# Reshaping a nanobody interface with a hemoglobin-like protein

The target is a hemoglobin-like protein: MSGGAHEDVPLGPDNTPYDSMGGEARVRLLADTFYEVMDRNPEFQGIRALHPDDLGTSRDKFFQFLSGWLGGPQLYIQQHGHPRLRMRHAPFPIGESERDQWLGCMAEAMDEMSISGQLRTFLDARFAQVADFMRNRG

The starting binder is a nanobody: EVQLVESGGGVVQPGRSLRLSCAASGFTLSDYYMHWVRQAPGKGLEWIGNINIWAQTVYNPSLKSLVTISRDDSTNTLYLQMNSLRAEDTAIYYCARDDFGLGDLLYWGKGTLVTVSS

Backbone model:
Amino acid sequence: MSGGAHEDVPLGPDNTPYDSMGGEARVRLLADTFYEVMDRNPEFQGIRALHPDDLGTSRDKFFQFLSGWLGGPQLYIQQHGHPRLRMRHAPFPIGESERDQWLGCMAEAMDEMSISGQLRTFLDARFAQVADFMRNRG
Amino acid sequence: EVQLVESGGGVVQPGRSLRLSCAASGFTLSDYYMHWVRQAPGKGLEWIGNINIWAQTVYNPSLKSLVTISRDDSTNTLYLQMNSLRAEDTAIYYCARDDFGLGDLLYWGKGTLVTVSS
């Protein structure tokens, strides 16, 4: 019986990335791990410097955004309204270095969580598109 | 080549319902987050809600009980159902495409005017 095996079903409305990752606990862990990596790894000091000293709010907002973005509960919009993430990042210098640091930080976080298979393939492609779209410096 | 054309607006009496359509061409609707936004006369833009690539919907909390967003993938058309219309719902209604689910609306239709006459 193949009940509950996420690898058996392609990603889509019936097996969202949220479901495939393991739901709220794992999405929260991804958000937390991402910021833990950013805070501790000097290679990502450039993007770390764009954040306040206390990352608590950043972790919460990112988790809330990821939840809905991956196909789970729409937490960010419920608490903060329409995200407008590129516009909200306009005051910060986001060039190729910041894009690459962000992607490297996320890749390390996903590695630590053993995220692999079709989920990893989807996230790698999706995060690359988003990180490049967020650039505002040449 | 990317086009969004809203329709279904017009003059409607308070308390009535109205369904707006947004015909999309040049792309597949289900590949993108799609939004409805409105602008009342003399006011700023007000976000109504969206439908994401997972077919989930989310609404502005102040409008949640009054609106429903849906789409028909076979006709590549987005819909906004509005119920119990009030004079304050008079606005130009826009559909817009959000390429990555980040809430940045890069492609907009021309809008359709809804007038709710008291």

The site spans target helices bearing F65, W69, R126 and F133, along with neighboring loops. The nanobody's CDR2 sets W54 against target P17, L70 and F122, while its CDR3 gathers around target F133 and hydrogen-bonds to the target stretch from H82 to M87. Numbering is sequential along each chain and follows no antibody scheme.

All structures and binding outcomes here come from computational prediction, with nothing measured. Each round alters the parent, meaning the best design so far, and is compared with it.

## CDR3 and the neighboring loops

Round 1 tries G101F in CDR3, and the variant is a poorer predicted binder. The glycine only grazes target F65 and W69. With phenylalanine there, the nanobody cannot be placed reliably, which suggests that the ring does not suit the existing fit.

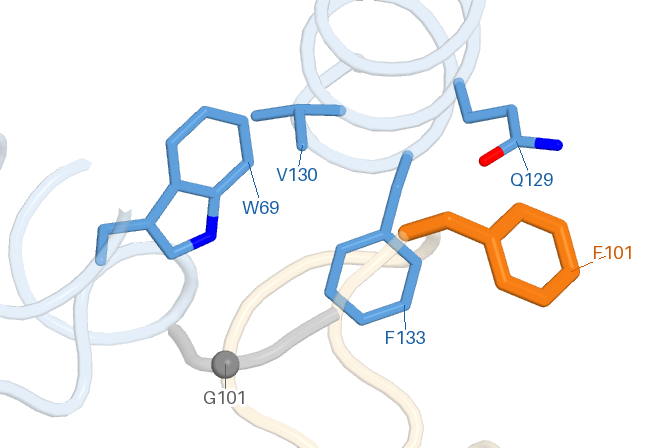
G101F overlaid on the parent's pose, with the old residue gray, the new one orange, and target W69, Q129, V130 and F133 blue. Each close-up shows one of several predicted models, with close polar atoms joined by dashes; only those that persist from model to model count as bonds in the text.

Round 2 combines A55D/F100Y, which ranks higher and becomes the parent. In CDR2, D55 rests against target P13, where alanine had no steady partner. Y100 keeps the backbone hydrogen bond to target W69 and the packing against Q129 and F133, but trades contact with target V130 for a backbone hydrogen bond to R126. Binder Y33 also gains a bond to the backbone of target W69. Either substitution could be responsible for the gain.

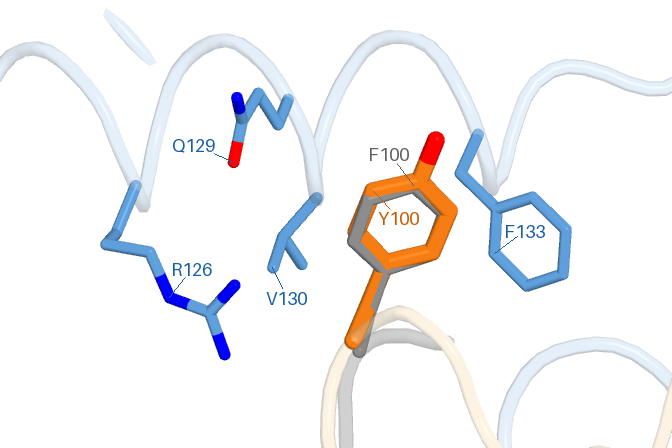
F100Y beside target R126, Q129, V130 and F133.

With D99Y in round 3, predicted binding is weaker. The aspartate only brushes target R126, whereas tyrosine lies against target F133. Binder D104 loses its own contact with F133, and binder Y100 swaps its bond to target R126 for packing. The new ring may be competing for a surface that is already well used.

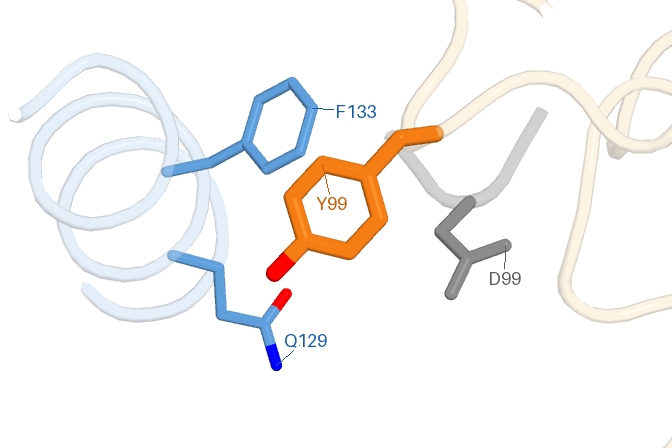
D99Y beside target Q129 and F133.

Round 4 makes Y33W in CDR1, giving a far better predicted binder that is carried forward. Tyrosine bonded to the backbone of target W69, while tryptophan packs against that residue. Binder Y100 loses its bond to target R126 as well, so the broader aromatic surface appears to be worth more than the polar contacts it displaces.

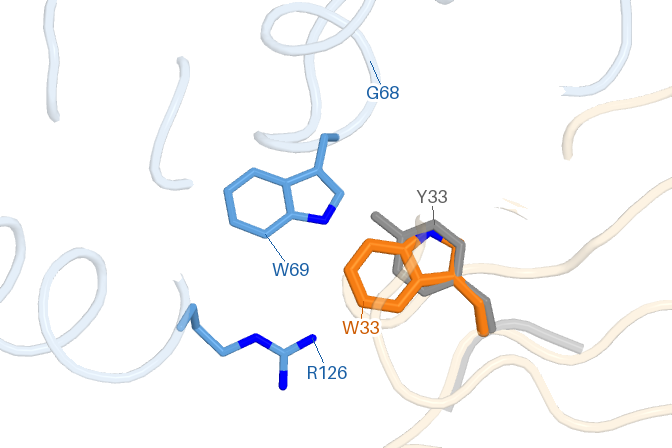
Y33W with target G68, W69 and R126.

## The CDR2 patch and the CDR3 backbone

In round 5, I53E/W54H ranks far lower. In the parent, I53 lightly touches target R126, and W54 nestles among target G12, T16, P17, L70, G71 and F122 while bonding to the backbone of W69. The variant has no dependable bound arrangement. A smaller, more polar histidine probably fills this patch poorly, though the glutamate may share the blame.

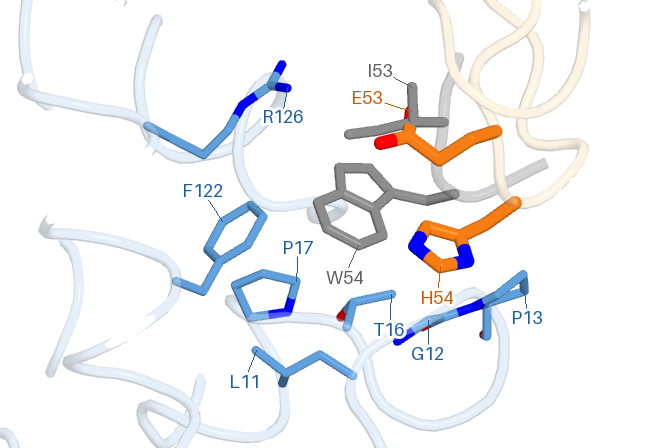
I53E/W54H overlaid on the parent's pose, near target G12, T16, P17, F122 and R126.

G103W, in round 6, is expected to reduce affinity greatly. The glycine's backbone hydrogen bond to target H82 gives way to tryptophan packing against target I77 and P83. Binder W47 also loses a bond to target H82, binder L102 its backbone pairing with target L85, and binder D104 its contact with target R84. The added bulk seems to disrupt a close backbone fit.

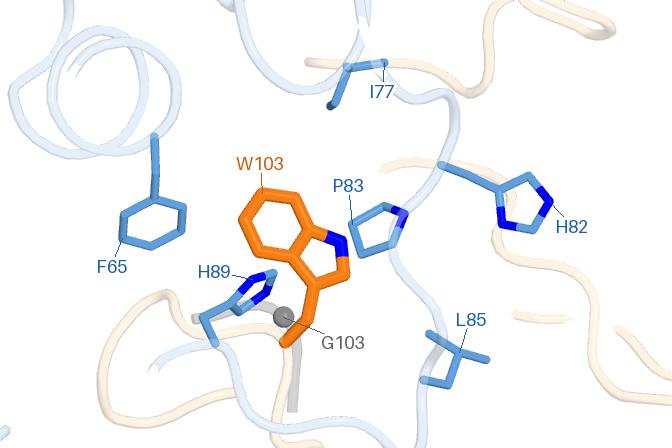
G103W among target F65, I77, H82, P83, L85 and H89.

Round 7 tests I53D, and predicted binding is much weaker. Aspartate turns a glancing contact with target R126 into a salt bridge, and binder W33 and N50 pick up contacts with target Q74. However, binder V58, L102 and G103 lose contacts with target I77, M134 and H82, respectively. An attractive charge pair can apparently cost more across the interface than it returns locally.

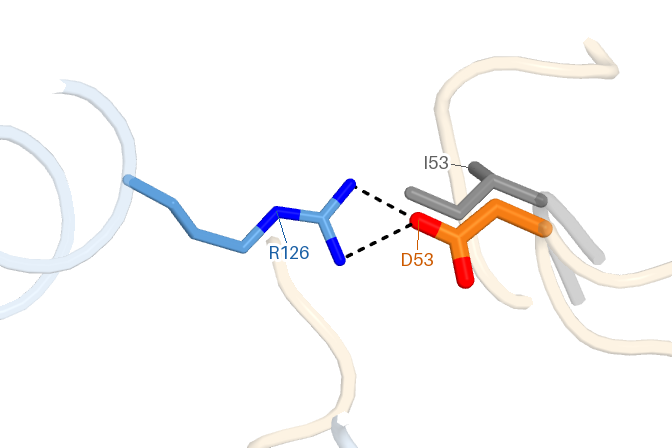
I53D next to target R126.

Round 8 pairs G101W/L102M and yields a far poorer predicted binder. The parent's L102 sits among the hydrophobic target residues F65, L85, V130, F133 and M134, with binder G101 skimming the surface beside it. No trustworthy placement emerges for the variant. Crowding at 101 would agree with round 1, but the effect of methionine cannot be separated out.

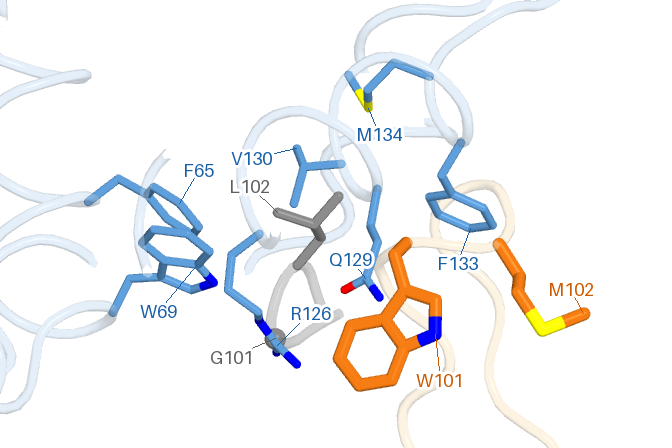
G101W/L102M overlaid on the parent's pose, near target F65, W69, V130, F133 and M134.

## CDR1 and the edge of CDR2

The round 9 variant, L29I/W33Y, ranks lower. Binder position 29 has no steady target contact with either side chain. At 33, tyrosine only skims target G68, W69 and R126, and although binder Y100 regains its bond to R126, the loss of tryptophan's packing against W69 is the likely cost.

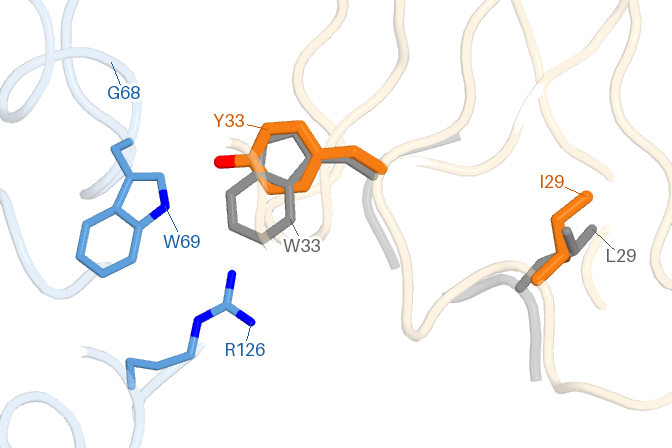
L29I/W33Y with target G68, W69 and R126.

Round 10 introduces Y59N, which is expected to enhance affinity and joins the parent. Neither residue at this CDR2 position steadily touches the target, but nearby framework residue P61 now packs against target I77. The benefit may come from a small adjustment of the chain, since no direct contact explains it.

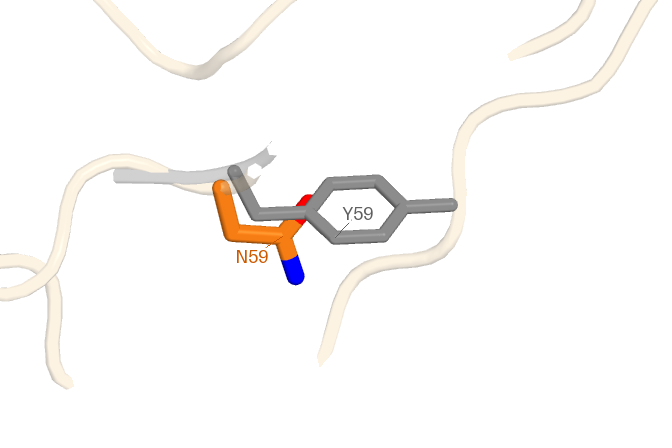
Y59N, with no target residue close enough to be drawn.

## Around target W69, H82 and R126

Predicted binding is much weaker with G101Y in round 11. Where glycine made only faint contact, tyrosine presses against target F65, G68, W69 and Q74 and hydrogen-bonds to Q74. The nanobody shifts, and despite new contacts for its W47 and N50, it loses the bonds from W47 to target H82 and from W54 to target W69, plus the contact of D55 with target P13. Making room for the ring seems to unseat established contacts.

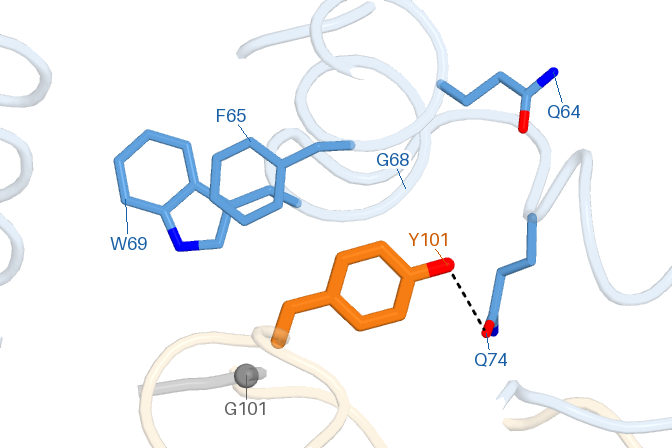
G101Y among target Q64, F65, G68, W69 and Q74.

Round 12 makes W33Y alone, and the result is a poorer predicted binder. Packing against target W69 again fades to light contact with G68, W69 and R126. This isolates the preference for tryptophan and suggests that L29I is not needed to explain round 9.

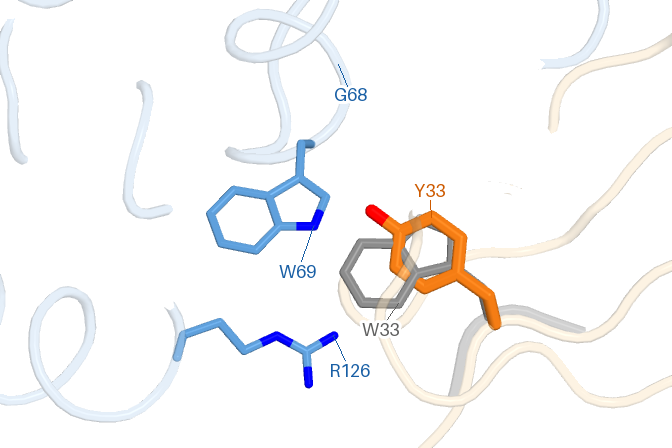
W33Y beside target G68, W69 and R126.

In round 13, G103T ranks far lower. Threonine meets target P83 but gives up the backbone bond to target H82. Binder W47 and P61 gain some packing, yet binder W47, L102 and D104 suffer the same losses as in round 6. Because a modest side chain does this too, the loop probably depends on glycine's tiny size or backbone freedom.

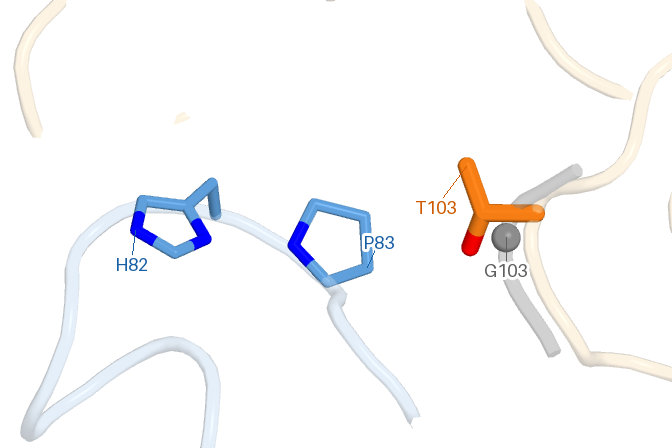
G103T beside target H82 and P83.

Round 14 tries G101A, which is expected to reduce affinity sharply. Alanine touches target F65 and W69 as lightly as glycine does. Elsewhere, binder W33 and W47 gain packing, but W47 loses its bond to target H82, P61 its contact with target I77, and L102 its backbone pairing with target L85. Even a methyl group appears to disturb the way CDR3 sits.

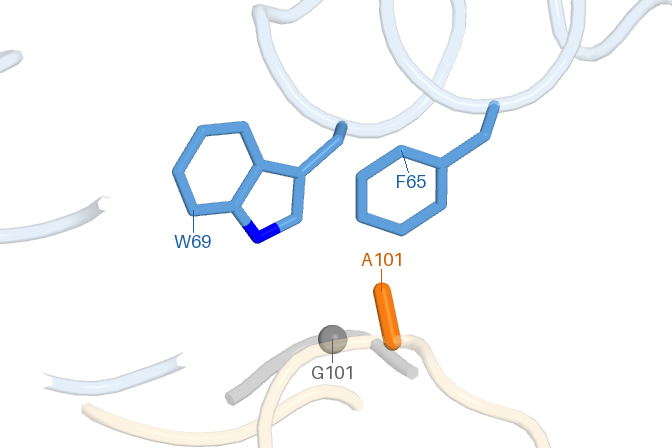
G101A beside target F65 and W69.

I53Y, in round 15, produces a far poorer predicted binder. Tyrosine packs against and hydrogen-bonds to target R126, whereas isoleucine only brushes target P13 and R126. These contacts do not explain the drop, but as with aspartate, closer engagement of the arginine brings no net benefit.

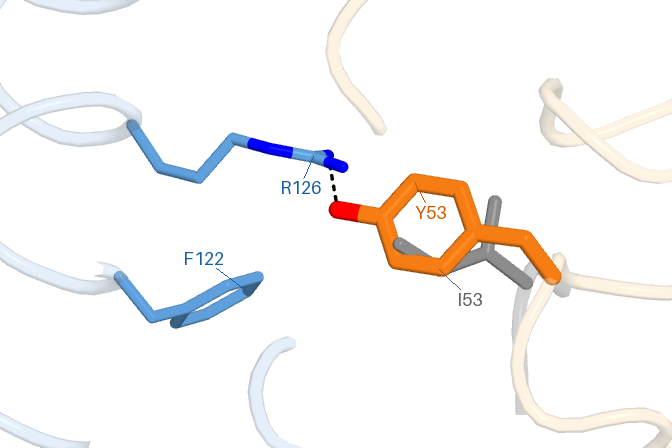
I53Y with target F122 and R126.

Round 16 combines W33Y/Y100F, and predicted binding is weaker. Like tyrosine, F100 bonds through its backbone to target W69 and packs against target Q129 and F133. Position 33 again loses its packing against target W69, which could account for the whole decline, so the value of the hydroxyl at 100 remains unsettled.

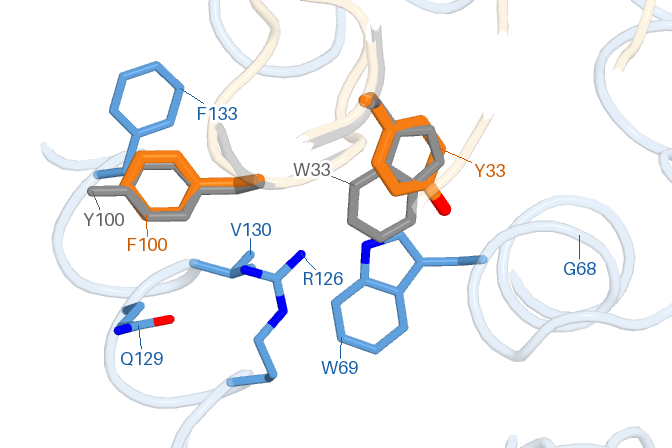
W33Y/Y100F with target G68, W69, R126, Q129, V130 and F133.

## The whole interface

The best design is the parent established in round 10. It carries Y33W/A55D/Y59N/F100Y, ranks far higher than the starting nanobody and has a confidently modelled interface.

Its sequence is: EVQLVESGGGVVQPGRSLRLSCAASGFTLSDYWMHWVRQAPGKGLEWIGNINIWDQTVNNPSLKSLVTISRDDSTNTLYLQMNSLRAEDTAIYYCARDDYGLGDLLYWGKGTLVTVSS

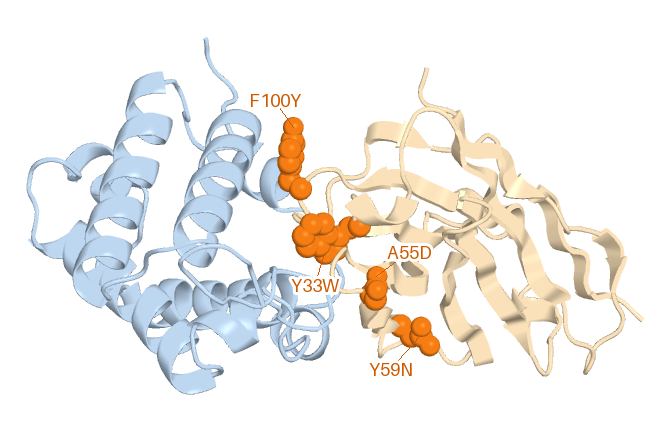
The final complex, with the target pale blue, the binder pale orange and the side chains that differ from the start as orange spheres.

The predictions favor a binder with tryptophan at 33 against target W69. They retain tryptophan at 54 in the patch around target P17 and L70, leucine at 102 in the hydrophobic cluster, and an aromatic ring at 100 against target F133, although these positions change only in paired substitutions. Binder D104 bonds to the target backbone from L85 to M87, while binder W47, V58 and P61 cover target I77. Aspartate at 55 is favored together with Y100, and asparagine at 59 seems to help indirectly.

The predictions also favor keeping the binder's glycines at 101 and 103, isoleucine at 53 and aspartate at 99. Avoid adding side chains at those glycines, crowding target F133 from position 99, or reaching for target R126 from position 53. On this surface, a new contact is a poor trade when it disturbs the hydrogen bonds to target H82 and L85.